User: The target is the UPF0235 protein SAMN06264365_102498 from Actinomycetota, and the binder is an antibody Fv.

Target sequence: MARREVPSGVSVPVRVRPGAGRTRVGGRYAGPRGPALIVAVGAPAVDGKATEAVRRALADALGVRPAEVALRIGATSRDKVFTVDAPAADLEPILARLLGA

Starting Fv: VH: EVQLVQSGAEVKKPGESLKISCKGSGYTSIFIYIGWVRQMPGKGLEWMGMIFLFGSDKYYSEKFKVQVTISADKSISTAYLQWSSLKASDTAMYYCARNVNYGDGGLEYWGQGTLVTVSS VL: DIVMTQTPLSLSVTPGQPASISCRSSQSDSDDDEDIFPHWYLQKPGQSPQLLIYEEEYRASGVPDRFSGSGSGTDFTLKISRVEAEDVGVYYCMQEHGLPFTFGQGTKVEIK

A model of the two together, with the target as the first chain:
């Protein structure tokens, strides 16, 4: 029986663009929970493939390992929230730049 | 320590304008927002809208979208709620509140409230 | 909009007895089928609201362990195992799953 873990790390709302010609992390989307970071990936939106591609793209863009990025909300939605297990002070400058792209 | 200090109580007449403030401290994340919550006399809490200080994004509940303007001055860590023309039905307590993390930690910090009384 | 419906709206409790407050979310228009994890607030008489429970089940800093939250699907519960005089006030559930964020109607808890 899996228990829901206590939320930790920095929550990053993401809008997924599947089926893109090129992986890209950047830009701002007005999502259902407020502003979200746009993540475009080549993977199709089926069987969680886009989610895993987004997780890895986000980790790379933020300079963390994929193990430090976990999906929290939106398993079957293009509007996702990921938790990033890293200090907010390290992530904030990177996120500000990416959201302004 | 985060504190939200709101401007003082207001007694106004219908048709007058008003701008109330919420000054914060200790902002440390780009996902911090200031939300505004109305409580009419004897009634429950109503979420009015929010503003993100560093991105200037703002969102309104549809009920309040044309009735108030939410704004901010990030240089002094202050959010504002304003009416161009007050009505008697605007009589209420107005709270500002702040999150800890984007969309999932709740409104941990609350201002003391600003009572607005609109009567002829 | 996601509607949060609280029951009961008023509750009168003998000191030391348990209390239970329900909150139910409406069906969302979103194609997101993820669970809602509501927050709970207490507004004591004459005070600003204070965060009590966040993300359905986690107590905010300084909140006694007699308060607990739980839920399944669209149905959520706040429980007070033994009500004390300081627990008097109005309890609100709230969702931050989708904009606009919304509160329940409130449940007034009194000591009799």
């Amino acid at each position: 029986m899996a228990r829901r873990e206590v939320p930790s790390g920095v929550s990053v709302p993401v809008r997924v663009r599947p089926g893109a010609g090129r992986t890209r992390v950047g830009g701002r989307y007005a999502g259902p929970r407020g502003p979200a970071l746009i993540v475009a990936v080549g993977a199709p939106a089926v069987d969680g493939k886009a989610t895993e591609a987004v997780r890895r793209a986000l980790a790379d863009a933020l300079g963390v390992r994929p193990a430090e990025v976990a999906l929290r909300i939106g398993a079957t939605s293009r509007d996702k929230v990921f938790t990033v297990d890293a200090p907010a002070a390290d992530l904030e400058p990177i996120l500000a730049r990416l959201l302004g792209a | 320590e985060v504190q939200l200090v709101q401007s003082g109580a207001e007694v106004k007449k219908p048709g007058e304008s008003l701008k109330i403030s919420c000054k914060g401290s200790g902002y440390t994340s780009i996902f911090i927002y200031i939300g505004w919550v109305r409580q009419m006399p004897g009634k429950g809490l109503e979420w009015m809208g929010m503003i993100f200080l560093f991105g200037s994004d703002k969102y309104y509940s549809e009920k309040f979208k044309v009735q108030v303007t939410i704004s901010a001055d990030k240089s002094i860590s202050t959010a504002y709620l304003q009416w161009s023309s007050l009505k008697a039905s605007d009589t209420a307590m107005y709270y500002c509140a702040r999150n800890v993390n984007y969309g999932d930690g709740g409104l941990e910090y609350w201002g003391q409230g600003t009572l607005v009384t609109v009567s002829s | 909009d996601i509607v949060m419906t609280q029951t009961p709206l008023s509750l009168s409790v003998t000191p030391g007895q348990p209390a239970s407050i329900s909150c139910r979310s409406s069906q969302s228009d979103s194609d997101d089928d993820e669970d809602i994890f509501p927050h709970w607030y207490l507004q004591k008489p004459g005070q600003s609201p204070q965060l009590l429970i966040y993300e359905e089940e986690y107590r905010a800093s300084g909140v006694p362990d007699r308060f607990s939250g739980s839920g399944s699907g669209t149905d959520f519960t706040l429980k007070i195992s033994r009500v004390e005089a300081e627990d008097v006030g109005v309890y609100y559930c709230m969702q931050e799953h989708g904009l606009p964020f919304t509160f329940g109607q409130g449940t007034k808890v009194e000591i009799k």

What is the site like?

Expert: It combines a hydrophobic helix face around Leu95, Ala96 and Leu99, a stretch from Arg28 to Pro35, and nearby strands bearing Pro13, Arg72 and Ile73. All structures and binding outcomes here are computed rather than measured.

Antibody residues carry HC or LC for the heavy or light chain, and unprefixed residues belong to the target. Numbering is sequential along each chain. Each design is compared with the parent sequence, the best one so far.

User: What do HC Y102P and LC D31S do?

Expert: Predicted binding stays about the same. HC Tyr102 lies against Pro13, Arg33 and Gly34 and hydrogen-bonds to the target backbone, whereas proline keeps only Pro13. LC Asp31 has little contact to lose. New contacts between LC Glu34 and Ser77 may offset some losses. Neither replacement is kept.

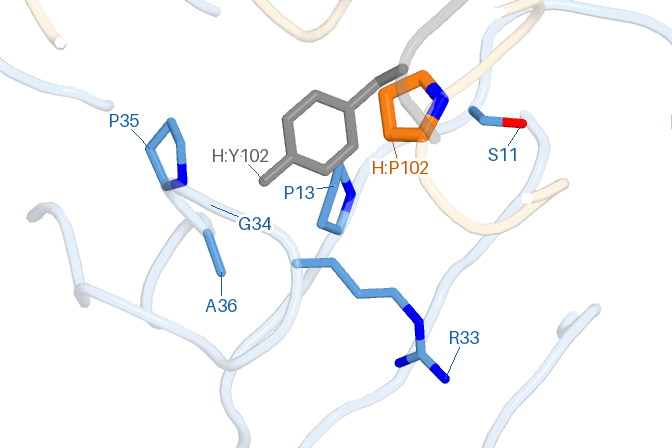
HC Y102P near Pro13, Arg33, Gly34 and Pro35, with the old side chain gray, the new one orange and target residues blue. Each close-up shows one of several predicted models, with close polar atoms joined by dashes; only those that persist from model to model count as bonds in the text.

User: How about HC F52L with HC D57T?

Expert: This pair is predicted to weaken binding sharply. In the parent sequence, both residues rest on Pro35, and HC Asp57 forms a salt bridge with Arg28. The variant cannot be placed reliably, so losing the charge and the aromatic ring is only an inferred cause.

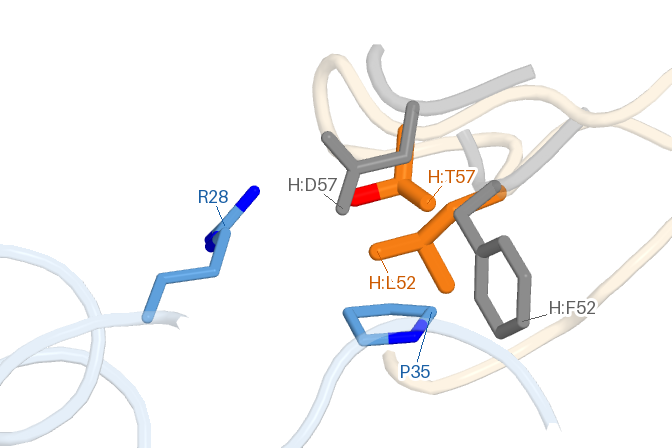
HC F52L and HC D57T, overlaid on the parent pose beside Arg28 and Pro35.

User: And HC F52Y with HC N101R?

Expert: They are predicted to weaken binding. Tyrosine adds a hydroxyl to the ring touching Pro35, while a long, charged arginine replaces an asparagine that hydrogen-bonds to Ser11 and the Gly9 backbone. Either could fit poorly, but the new pose is too uncertain to tell.

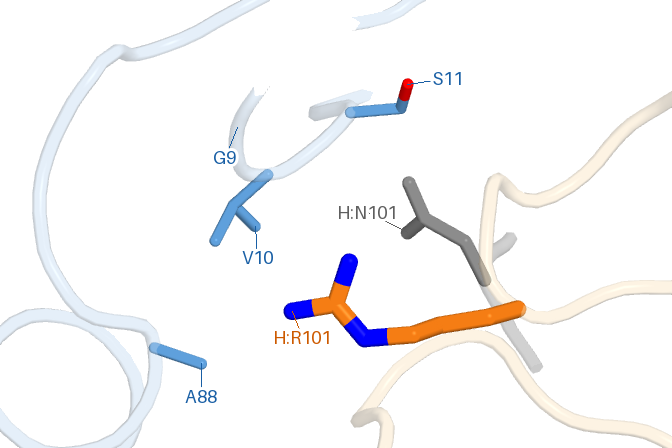
HC N101R with Gly9, Val10, Ser11 and Ala88.

User: What happens with LC Y58N alone?

Expert: Binding is predicted to hold steady. The tyrosine hydrogen-bonds to the backbone from Arg4 to Val6 and also touches Pro7, while asparagine only packs against Val6. This suggests that those contacts near the target's N-terminus contribute little. The parent sequence stays.

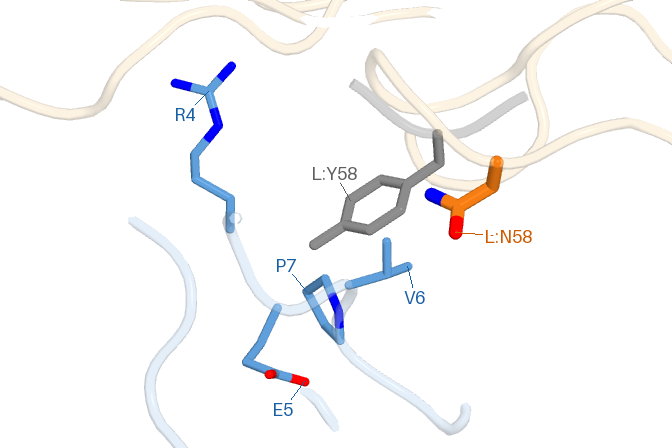
LC Y58N alongside Arg4, Glu5, Val6 and Pro7.

User: What about HC D57E and LC G98P?

Expert: The prediction is weaker binding. Glutamate preserves the charge that pairs with Arg28 but lengthens the side chain, and proline restricts the backbone where glycine grazes Pro32 and Arg33. Either change in geometry might be responsible, and there is no dependable pose to consult.

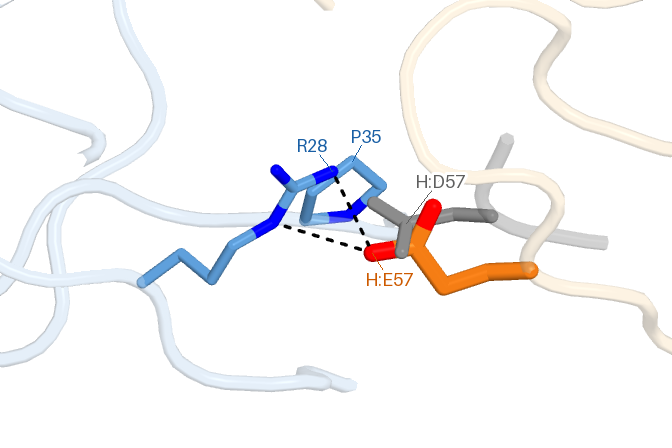
HC D57E beside Arg28 and Pro35.

User: How do HC D104P and LC D33E fare?

Expert: Together they are predicted to weaken binding. HC Asp104 forms a salt bridge with Arg72 and a hydrogen bond with Ser11, neither of which a proline side chain can supply. LC Asp33 hydrogen-bonds to Thr76. The variant's placement is uncertain, leaving the cause unresolved.

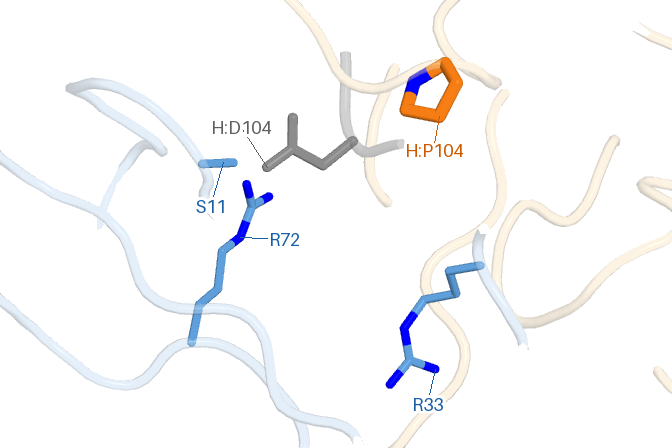
HC D104P, superimposed on the parent pose near Ser11, Arg33 and Arg72.

User: And LC D33N by itself?

Expert: It makes little predicted difference and is not kept. The hydrogen bond to Thr76 disappears, while neighbouring LC Glu34 gains one to the Gly74 backbone. The Thr76 contact therefore seems dispensable or easily compensated.

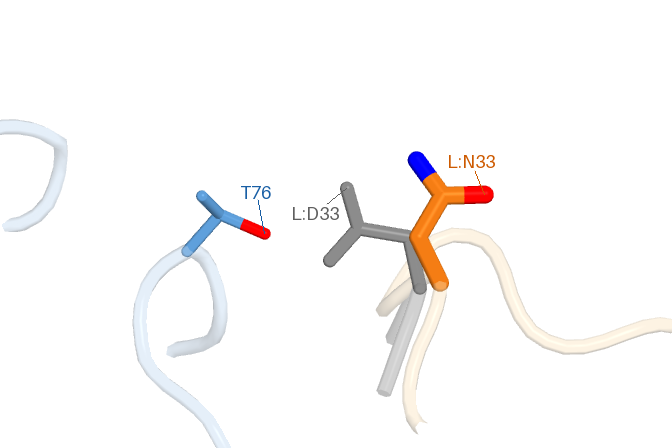
LC D33N next to Thr76.

User: What does HC G55F do?

Expert: This replacement is predicted to strengthen binding. Glycine in this CDR-H2 position only brushes Arg28, but phenylalanine packs against Arg28, Ala96, Leu99 and Gly100. Covering that largely nonpolar helix surface with a ring probably outweighs the hydrogen bonds lost from CDR-H3 to Ser11 and Gly34. This design becomes the parent sequence.

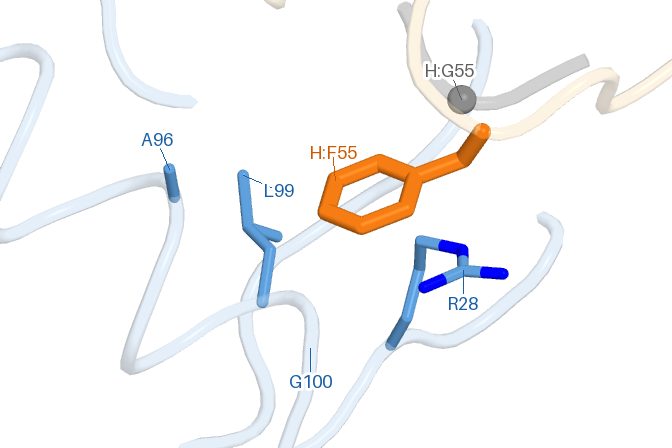
HC G55F with Arg28, Ala96, Leu99 and Gly100.

User: What about HC Y27F with LC G98Y?

Expert: Modelled binding is essentially unchanged. Neither ring at HC position 27 makes lasting contact, and LC Tyr98 merely skims Pro32, as glycine does. An added ring apparently offers little without a surface to cover. Neither replacement carries forward.

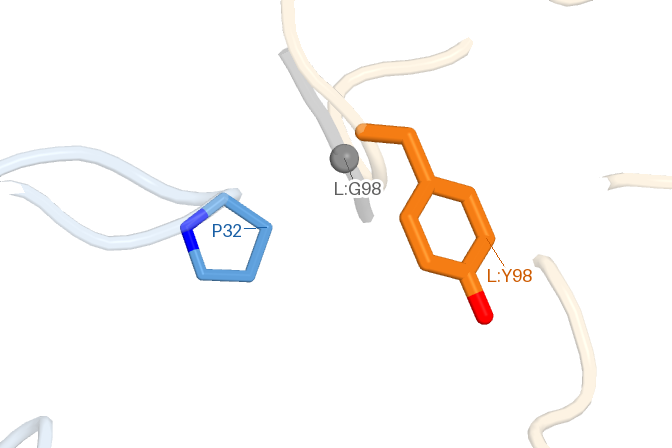
LC G98Y near Pro32.

User: And HC Y33M with HC G105T?

Expert: The pair is predicted to strengthen binding. Methionine in CDR-H1 reaches Pro35, where tyrosine makes no consistent contact, and HC position 105 has no stable contact before or after. The pose shifts, bringing HC Phe31 against Glu92 and Ala96. A flexible nonpolar chain may suit the proline ring, though threonine could also contribute by shaping CDR-H3. Both join the parent sequence.

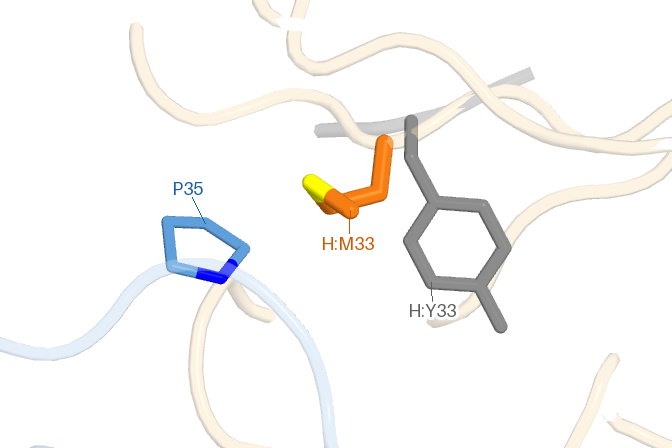
HC Y33M beside Pro35.

User: What comes of HC Y102V and LC H97R?

Expert: Much weaker binding is predicted. HC Tyr102 now touches Pro13, Pro35 and Leu99, whereas valine touches Pro13 and Arg33. LC Arg97 loses the backbone hydrogen bond to Arg33 and puts a positive charge near it. The pose also moves, separating HC Met33 from Pro35. Since an earlier design tolerates proline at HC position 102, losing tyrosine need not be the main cause.

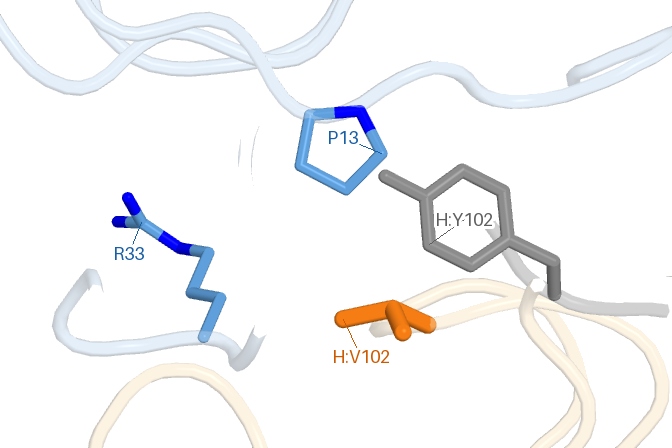
HC Y102V near Pro13 and Arg33, with the parent binder overlaid on the new pose.

User: How about LC P38L with LC E57S?

Expert: They are predicted to strengthen binding, and both enter the parent sequence. Neither new residue holds a target contact, and serine gives up a salt bridge to Arg4. Elsewhere, packing is gained between HC Phe52 and Leu99, HC Phe55 and Ala96, and LC Phe37 and Arg33, while HC Ile30 leaves Glu92. The benefit may be indirect, as the replaced residues' own contacts do not explain it.

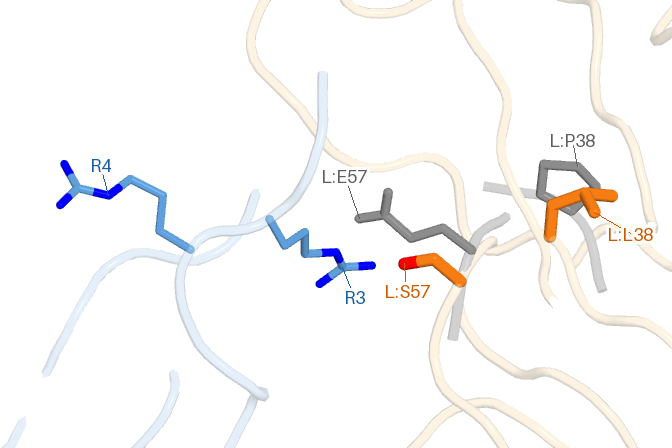
LC P38L and LC E57S with Arg3 and Arg4.

User: What do HC D57S and LC E96K do?

Expert: Binding is predicted to weaken greatly. Serine loses the Arg28 salt bridge, and nearby heavy-chain packing against Pro35, Ala96 and Leu99 is reduced. LC position 96 only grazes Arg33 either way, but turning it positive could add repulsion.

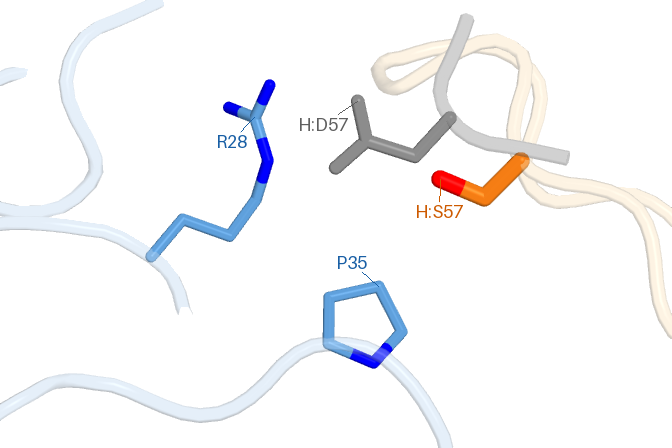
HC D57S near Arg28 and Pro35.

User: And HC D57G with HC Y59L?

Expert: These too are predicted to weaken binding substantially. Glycine removes the carboxylate facing Arg28, and leucine replaces a ring spread over Ala30, Gly34 and Pro35. Both losses are plausible causes, although no trustworthy pose shows the new contacts.

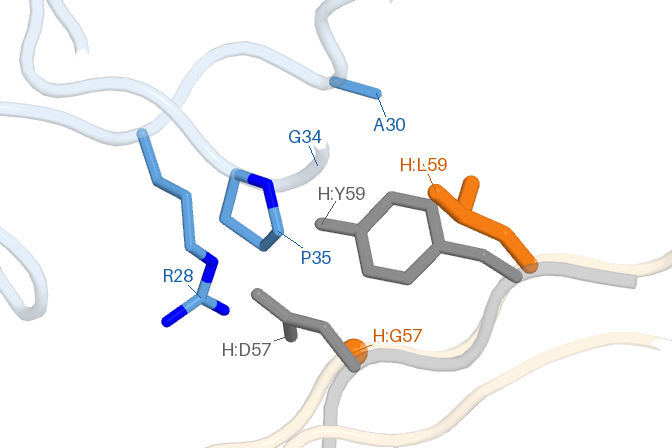
HC D57G and HC Y59L with Arg28, Ala30, Gly34 and Pro35.

User: What about HC D57K with LC E34G?

Expert: Predicted binding weakens markedly. Lysine replaces the Arg28 salt-bridge partner with a like charge. Glycine gives up the packing of LC Glu34 against Ile73 and its hydrogen bonds to the Gly74 and Ala75 backbone. The pose shifts, perhaps because both chains lose an attachment at once.

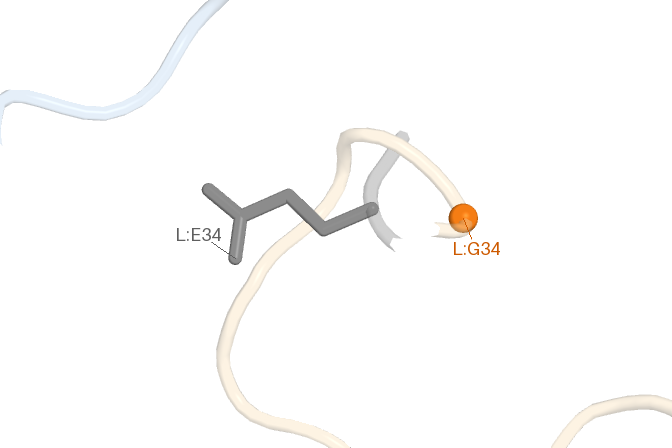
LC E34G, with the parent binder superimposed on the new pose.

User: How does LC Y58N behave in the current parent sequence?

Expert: Again, predicted binding hardly changes. Asparagine loses the tyrosine's contacts with Glu5, Val6 and Pro7, while LC Asp33 picks up Ile73. The same result in two backgrounds suggests that this tyrosine is optional. The parent sequence stays.

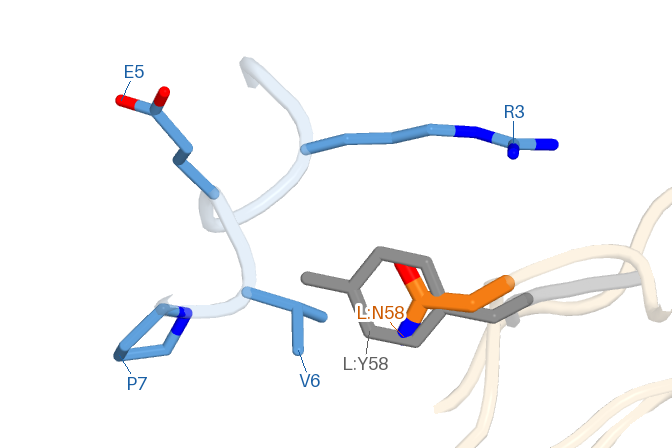
LC Y58N with Arg3, Glu5, Val6 and Pro7.

User: And HC F52Y with LC F37L?

Expert: This combination is predicted to weaken binding severely. HC Tyr52 keeps Pro35 but loses Leu99, and HC Met33 and HC Phe55 lose packing too. LC Leu37 still touches Arg33 and Ile73. A hydroxyl may disturb the hydrophobic cluster, which fits both designs containing HC F52Y, but neither isolates it.

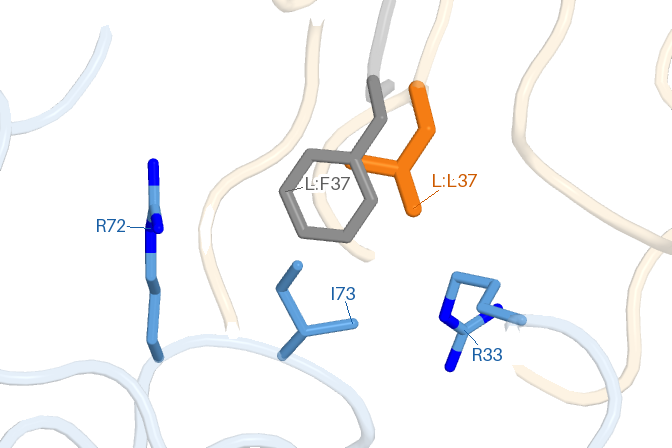
LC F37L among Arg33, Arg72 and Ile73.

User: Which design ranks highest, and what does this target want?

Expert: The best carries HC Y33M, HC G55F, HC G105T, LC P38L and LC E57S, which together are predicted to strengthen binding greatly over the start. Its interface is modelled with confidence.

Final Fv: VH: EVQLVQSGAEVKKPGESLKISCKGSGYTSIFIMIGWVRQMPGKGLEWMGMIFLFFSDKYYSEKFKVQVTISADKSISTAYLQWSSLKASDTAMYYCARNVNYGDTGLEYWGQGTLVTVSS VL: DIVMTQTPLSLSVTPGQPASISCRSSQSDSDDDEDIFLHWYLQKPGQSPQLLIYEESYRASGVPDRFSGSGSGTDFTLKISRVEAEDVGVYYCMQEHGLPFTFGQGTKVEIK

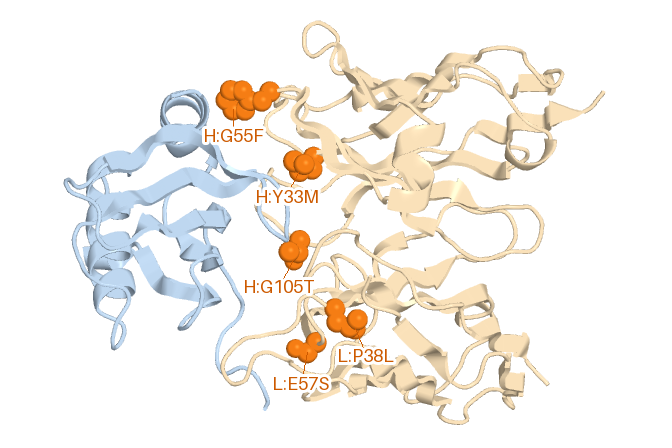
The final complex, with the target pale blue, the binder pale orange and side chains that differ from the start as orange spheres.

The predictions favor a hydrophobic heavy-chain surface over Pro35 and the helix around Ala96 and Leu99. HC Phe55 has the clearest support, from a single replacement. HC Phe31, HC Met33 and HC Phe52 extend that surface, flanked by the rings of HC Tyr59 and HC Tyr102.

Around it, they favor acidic side chains: HC Asp57 for Arg28, LC Glu55 for Arg72, and LC Glu34 for the Gly74 and Ala75 backbone. Every design replacing HC Asp57 has weaker predicted binding, even with glutamate, although each carries a second replacement.

With the same caution about paired replacements, the predictions argue against leucine or tyrosine at HC position 52 and new positive charges near Arg33. Contacts with Thr76 and the target's N-terminus appear to leave more freedom, so the priority is nonpolar packing on the helix and Pro35, with an aspartate facing Arg28.